Target, an ESAT-6-like protein from Actinomycetes: MADLYVDEGELQSLSSTLSQRVDHMEAIIDNVPMTSAYLANNWEGEAARAAFNRMRMTEEALRETAEALSRARQLLDEAIRTYEETEQTVSSLWSL

Starting binder: DEEEEEEEILEELREAHRKFLKKKATVQRMLEKLADGASPEAVREFIKALDELSELLEEIQSLLERLARLARRRRRRRRRR

Predicted complex (target, then binder):
Amino acid sequence: MADLYVDEGELQSLSSTLSQRVDHMEAIIDNVPMTSAYLANNWEGEAARAAFNRMRMTEEALRETAEALSRARQLLDEAIRTYEETEQTVSSLWSL
Amino acid sequence: DEEEEEEEILEELREAHRKFLKKKATVQRMLEKLADGASPEAVREFIKALDELSELLEEIQSLLERLARLARRRRRRRRRR
């Protein structure tokens, strides 16, 4: 009924999944500005300029997102490492 | 009708951008909660939010590619009689 403990195997699986999602997002994030710049240089008119301006603001948000994803990956990796080190330390104490 | 297609794509792009910015704000708030503790439940919810954000980015990219194809067709057709 109550699941009171952190499952290290589950956290490692989630970390792998998170890393895959971060890599996927970073690839998309790199593509959007390139396509947007193509449009800005090859598409005429007021509508094109309005679209380009919106995309510039989106590009800033994309970079902020990429930085947040990198931090999330780091936080989860550190949490897993701390768990592993704690378990190893306890095992070493029993050996004394 | 390229003008109608263009207008439709631009409207969809505006909506996708709005949704992206809203979802990005949600994702950043969830990241702050992960910094306070990375329980499996919190991580699963964060990953789900990332998947939703990724879908919005893929939609934006697809819309931009449609606009690029339309722009290329217009340039070829400007060779007129």

Nothing was measured in a lab: all structures were predicted, and each effect was judged by a computed score for the modelled interface.

## Mutant 1

E6D+L50A+L57F+I60E was far inferior to the starting design by the score. No reliable complex was predicted, leaving only the old contacts to interpret. The binder's L50, L57 and I60 had rested against target L69, I28/L62 and M55, respectively. Shrinking, enlarging and charging these hydrophobic side chains all at once may have spoiled the fit.

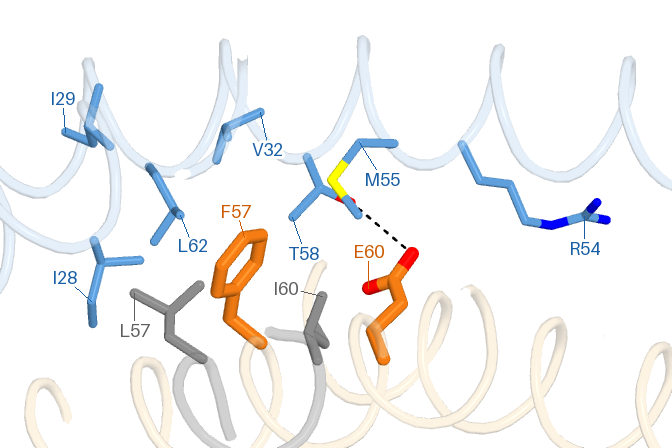
L57F and I60E near target I28, M55 and L62, with old side chains gray, new ones orange and target residues blue. These views use one predicted model apiece and draw its polar contacts as dashes; a bond that most other predictions lack is treated as absent in the text.

## Mutant 2

F20L+K24I+D51W+L57I also proved far inferior. The binder's F20 had covered target T58, A61 and L62, whereas the smaller leucine only grazed the latter two. K24I and D51W removed salt bridges to target E64 and R21, and the tryptophan found no lasting partner. L57I kept target I28 but exchanged L62 for M25.

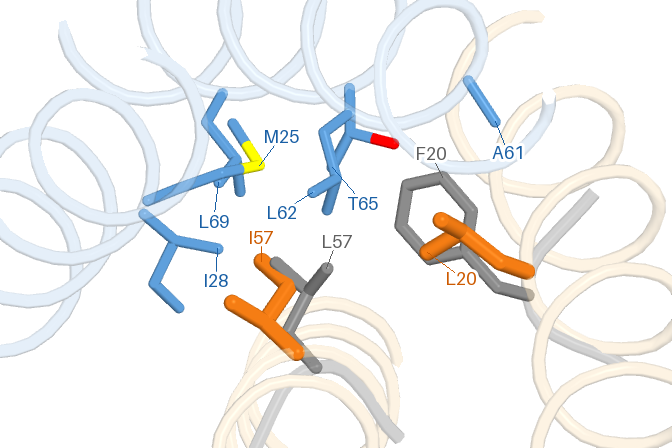
L57I and F20L near target M25, I28, A61 and L62, with the old binder superimposed on the new pose.

## Mutant 3

L31E+V43F+A68W was inferior by the score. On the binder's first helix, E31 formed a salt bridge with target R71 but gave up A72. On the second, F43 shifted from target L14 toward L75, and W68 reached target L39 and N42. These gains apparently did not offset the losses, which included binder S54's hydrogen bond to target H24.

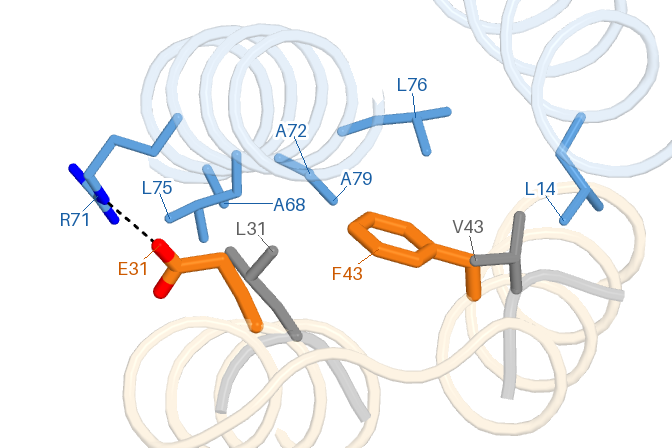
L31E and V43F near target L14, R71, A72, L75 and L76.

## Mutant 4

With F20H+R44N+E58H, the result was far inferior, and the binder could not be placed with confidence. The substitutions made the ring beside target L62 more polar, removed the charge paired with target E10 and replaced a hydrogen-bond partner of target H24. Any of these could have mattered.

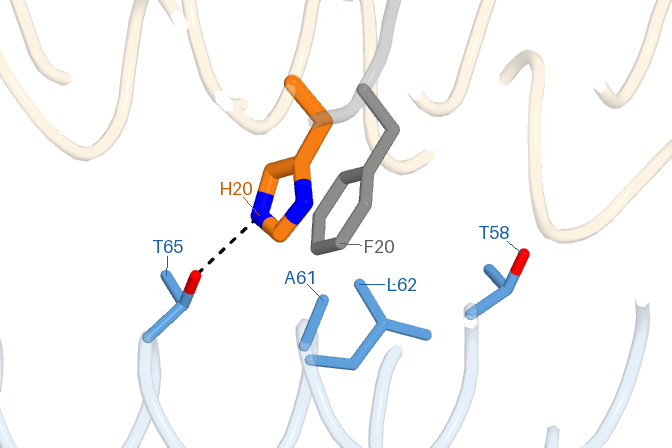
F20H near target T58, A61, L62 and T65.

## Mutant 5

K48E+A71L+R74M was superior by the score and became the running best. Near the end of the binder's second helix, A71 and R74 had only brushed target N42 and W43. L71 now lay against both, and M74 against W43. Surrounding the tryptophan's broad ring with nonpolar side chains was a plausible source of the gain. Binder position 48 had no stable contact before or after.

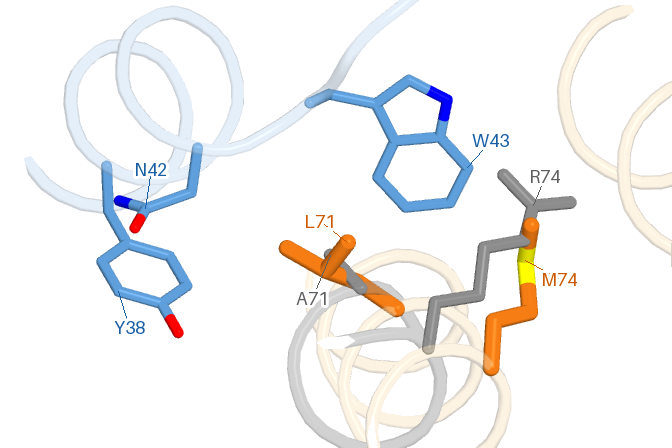
A71L and R74M near target Y38, N42 and W43.

## Mutant 6

H17M+K24Y+V27F+A35E, all in the first helix, proved superior and was carried forward. The binder's V27 had made no lasting contact, but the larger F27 reached target T65 and A68. E35 added a salt bridge to target R71 while keeping L75, and Y24 replaced the salt bridge to target E64 with a hydrogen bond. M17 retained target R54 and M55 but lost a hydrogen bond to T58. Broader coverage of this target helix probably helped, though no substitution was tested alone.

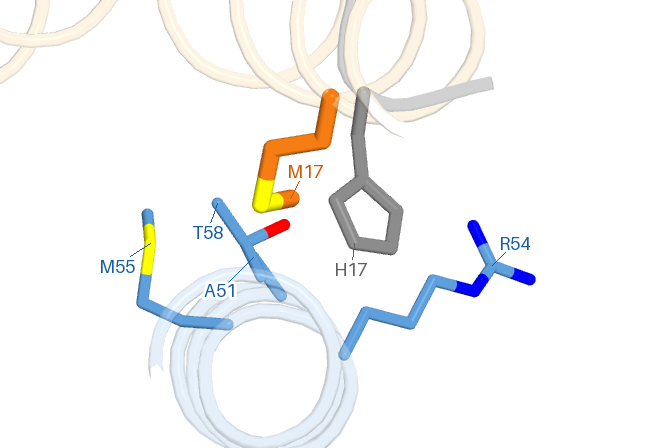
H17M near target A51, R54, M55 and T58.

## Mutant 7

M17Y+F20Y+I47E+Q61L was far inferior to the running best. The binder's Y20 gained a hydrogen bond to target T65, and Y17 added contact with target T58. However, Q61L removed hydrogen bonds to target T35 and the backbone of V32. I47E, despite a new salt bridge to target R21, put a charge against target L18, where the cost of shedding water may have outweighed the pairing.

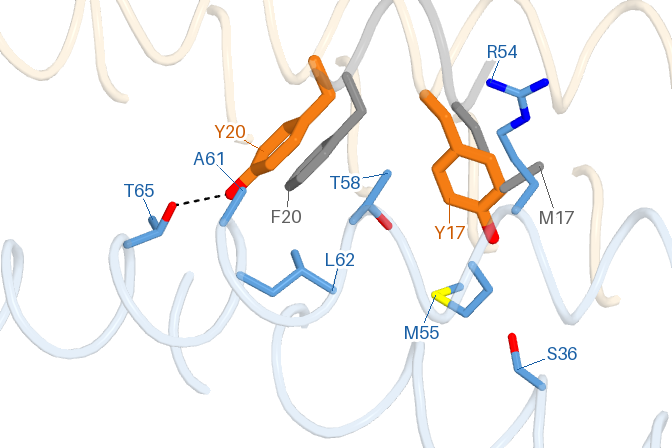
M17Y and F20Y near target R54, M55, T58, L62 and T65.

## Mutant 8

For P40I+L50K+D51P the score was far inferior, with no dependable pose. The binder's L50 had sat among target R21, V22, M25 and L69, a largely nonpolar pocket ill suited to lysine. D51P removed the carboxylate paired with target R21 and probably disturbed the second helix, since proline cannot donate a backbone hydrogen bond.

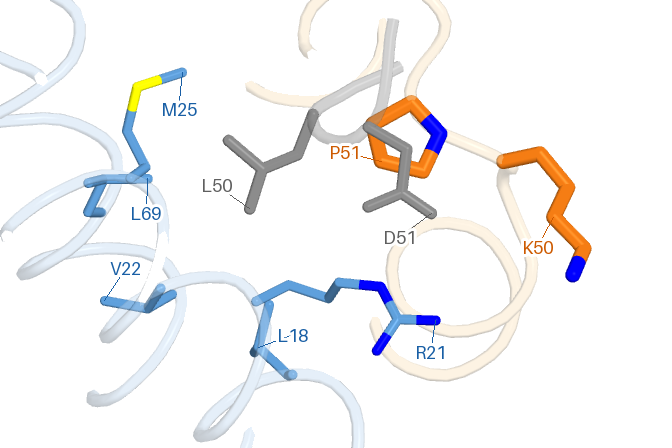
L50K and D51P near target R21, V22, M25 and L69, with the mutant superimposed on the earlier design's pose.

## Mutant 9

Y24H+F27L+L57A came out inferior. The binder's H24 still hydrogen-bonded to target E64, but the other substitutions thinned the packing. L27 lost target A68 and scarcely reached T65, while A57 kept target M25 and I28 but lost I29, V32 and L62. Both sites seemed to need more bulk.

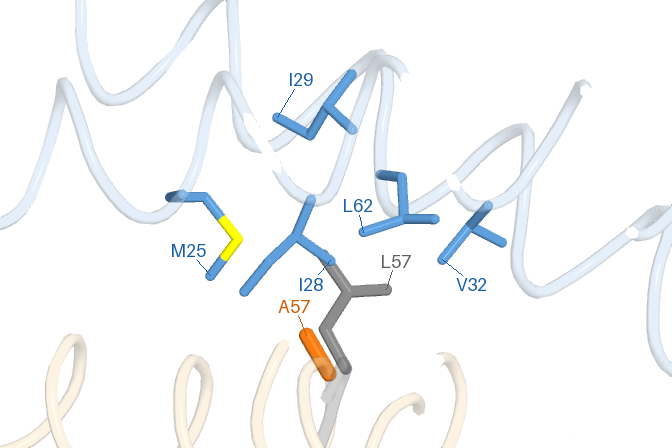
L57A near target M25, I28, I29, V32 and L62.

## Mutant 10

E6R+P40Y+R44N+L50I was inferior by the score. The binder lost its hydrogen bond from position 6 to target W43. At the start of the second helix, Y40 and N44 both let go of target E10, ending a salt bridge. I50 lost target V22 and M25, suggesting that isoleucine, branched closer to the backbone, filled this pocket less well than leucine.

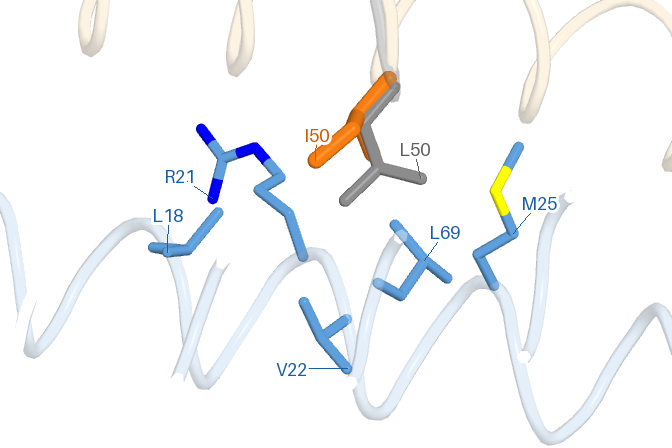
L50I near target R21, V22, M25 and L69.

## Mutant 11

A38L+L57R+Q61N+R75N gave an inferior score. In the binder's loop, L38 settled against target L76 and A79. R57 found a salt bridge with target E59 but left M25 and I29. The shorter N61 no longer made glutamine's hydrogen bonds, and N75 lost target N42, so reach appeared to matter at both polar sites.

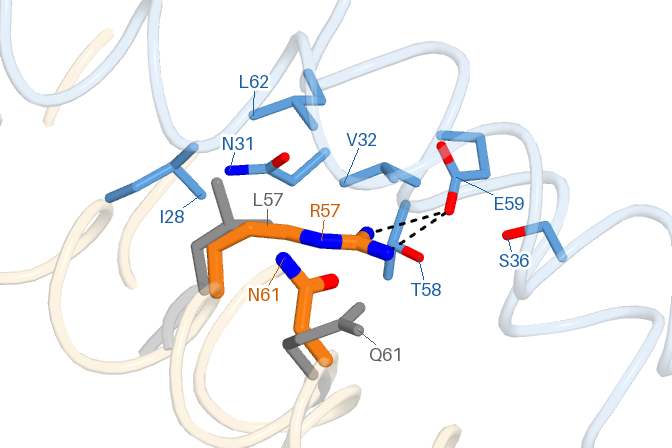
L57R and Q61N near target I28, N31, V32, E59 and L62.

## Mutant 12

E6T+L21V+L57K fell far below the running best by the score. The binder's T6 touched target W43 without a hydrogen bond, and V21 lost target M57. K57 hydrogen-bonded to target N31 and the backbone of I28 but, like arginine, left M25 and I29. Polar bonds seemed a poor exchange for leucine's fit in this hydrophobic patch.

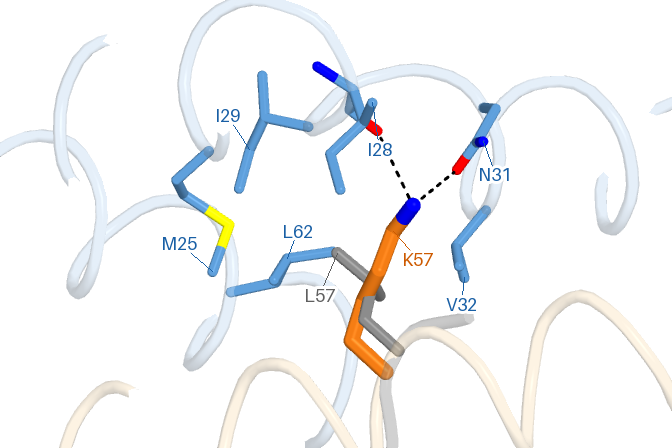
L57K near target M25, I28, I29, N31 and V32.

## Mutant 13

F27M+I47F+D51Q+A68L was far inferior. The binder's M27 kept the same partners, F47 added target L14, and L68 added target T35 and L39. The clearest loss was the salt bridge to target R21, which neutral Q51 could not form. Binder P40 and V43 also lost target E10 and L14, perhaps displaced by the nearby phenylalanine.

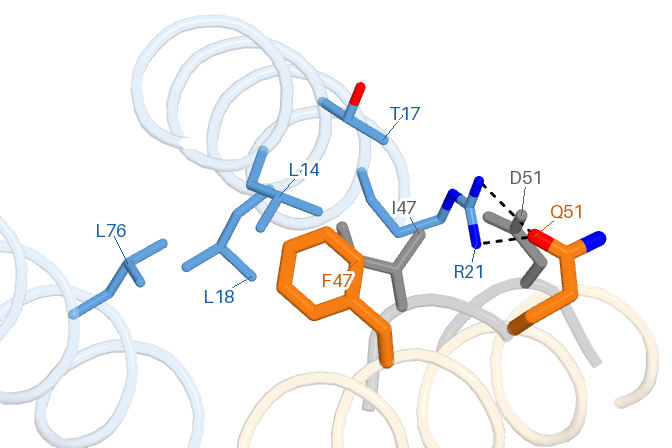
I47F and D51Q near target L14, T17, L18 and R21.

## Mutant 14

M17E+E35Y+L67F+L70V scored about level with the running best and was not kept. The binder's E17 traded packing against target R54 and M55 for a hydrogen bond to T58. Y35 stayed on target R71 and L75 without the salt bridge, F67 added target F52, and V70 remained on target W43. Either these positions were tolerant, or gains and losses cancelled.

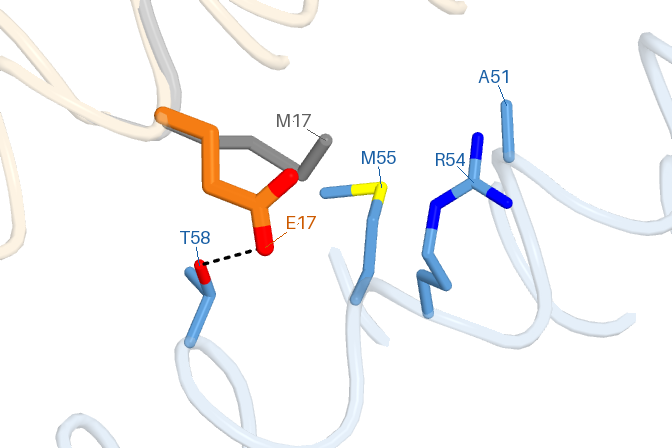
M17E near target R54, M55 and T58.

## Mutant 15

R14P+L31A+E58R+L67N was far inferior by the score. P14 removed a like-charge encounter with target R54 but placed proline inside the binder's first helix. A31 hardly reached target A68, and R58 kept a hydrogen bond to target H24 but lost I28. N67 hydrogen-bonded to target W43, yet its amide was probably a poor neighbor for target L39.

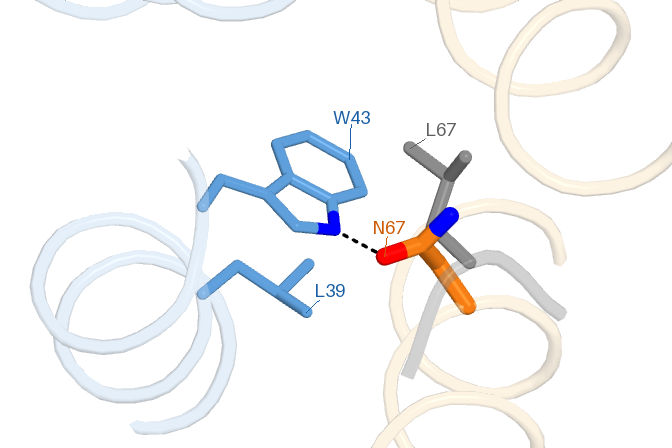
L67N near target L39 and W43.

## Mutant 16

L31Y+L34P+P40A+R72S yielded a far inferior score. P34 lost leucine's contacts with target A72 and L75, and the adjacent binder E35 lost its salt bridge to target R71, consistent with proline distorting the end of the first helix. A40 withdrew from target E10 and L11. Y31 gained no partner, and S72 gave up only a faint contact with target Y38.

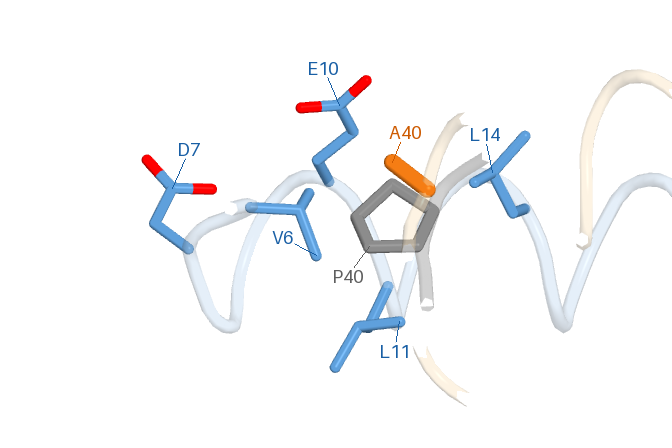
P40A near target V6, E10, L11 and L14.

## Mutant 17

L21F+L34M+A68V was superior by the score and became the running best. The binder's F21 extended from target M57 to T58, V68 added target L39 to Y38, and M34 preserved contact with target A72 and L75. Binder L31 also regained target R71 and A72, although binder L57 lost target I28 and I29. Modest nonpolar enlargement may have improved the overall fit.

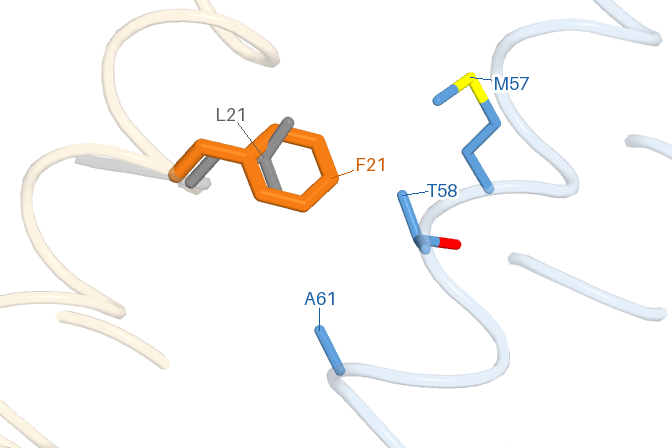
L21F near target M57, T58 and A61.

## Mutant 18

L10E+I47Q+R75M proved far inferior. The binder's E10 left target A48 for a salt bridge with R54, while M75 lost arginine's hydrogen bonds to target N42. Q47 hydrogen-bonded to the backbone of target L14 but placed a polar group against L18. With glutamate and phenylalanine also appearing in inferior mutants, position 47 seemed to prefer an aliphatic side chain.

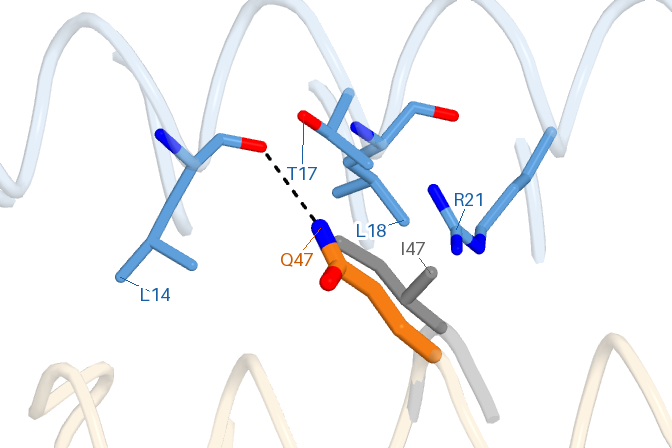
I47Q near target L14, T17, L18 and R21.

## Mutant 19

E6M+A38V+L50R+R75K was far inferior by the score, and no trustworthy pose emerged. Like lysine earlier, R50 introduced a positive charge at the site bordered by target V22, M25, L69 and the like-charged R21. The binder's hydrogen-bond partners for target W43 and N42 were replaced too, so the cause could not be isolated.

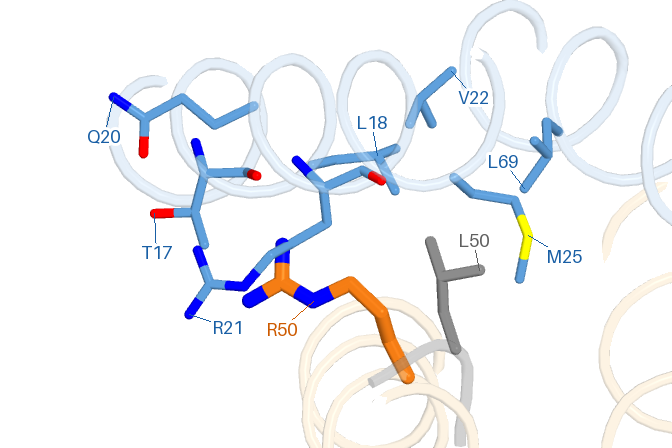
L50R near target R21, V22, M25 and L69, with the mutant superimposed on the earlier design's pose.

## The overall best design

Mutant 17 was best overall, far superior to the start by the score and with a confidently predicted interface. It carried H17M+L21F+K24Y+V27F+L34M+A35E+K48E+A68V+A71L+R74M.

Final sequence: DEEEEEEEILEELREAMRKFFKKYATFQRMLEKMEDGASPEAVREFIEALDELSELLEEIQSLLERLVRLLRRMRRRRRRR

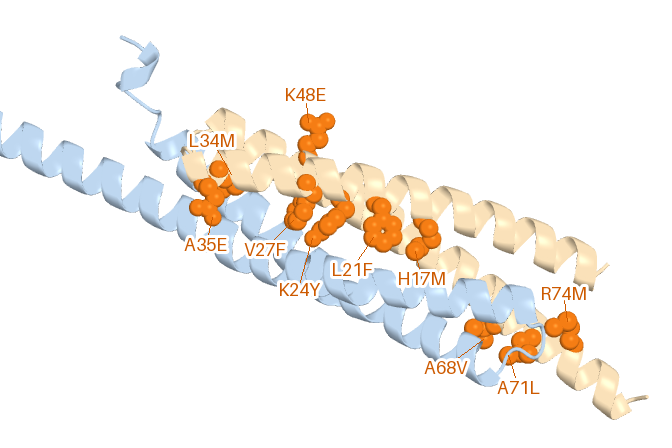
The final complex, with the target pale blue, the binder pale orange and side chains that differ from the start as orange spheres.

## What the target wants

The predictions favored two binder helices presenting a long hydrophobic face, although every substitution was tested alongside others, so individual preferences remain inferences.

On the first helix, they favored aromatics at binder positions 20, 21, 24 and 27, covering the target from M57 to A68, followed by L31 and M34 against target A72 and its neighbors. On the second, they favored aliphatic side chains: I47 on target L18, L50 among target V22, M25 and L69, and L57 on target M25 and L62. Nonpolar binder residues at 67, 70, 71 and 74 surrounded target W43, with a modest valine at 68 beside target Y38 and L39.

The favored polar contacts were salt bridges from binder D51 to target R21 and binder R44 to target E10, plus hydrogen bonds from binder E6, Q61 and R75 to target W43, T35 and N42, respectively. Binder positions 17 and 35 appeared more tolerant.

The predictions disfavored charged side chains at binder positions 47, 50 and 57, smaller ones at 20, 27 and 57, prolines within the helices, and replacing P40. A new salt bridge or hydrogen bond was no guarantee of improvement when it came at the expense of hydrophobic fit.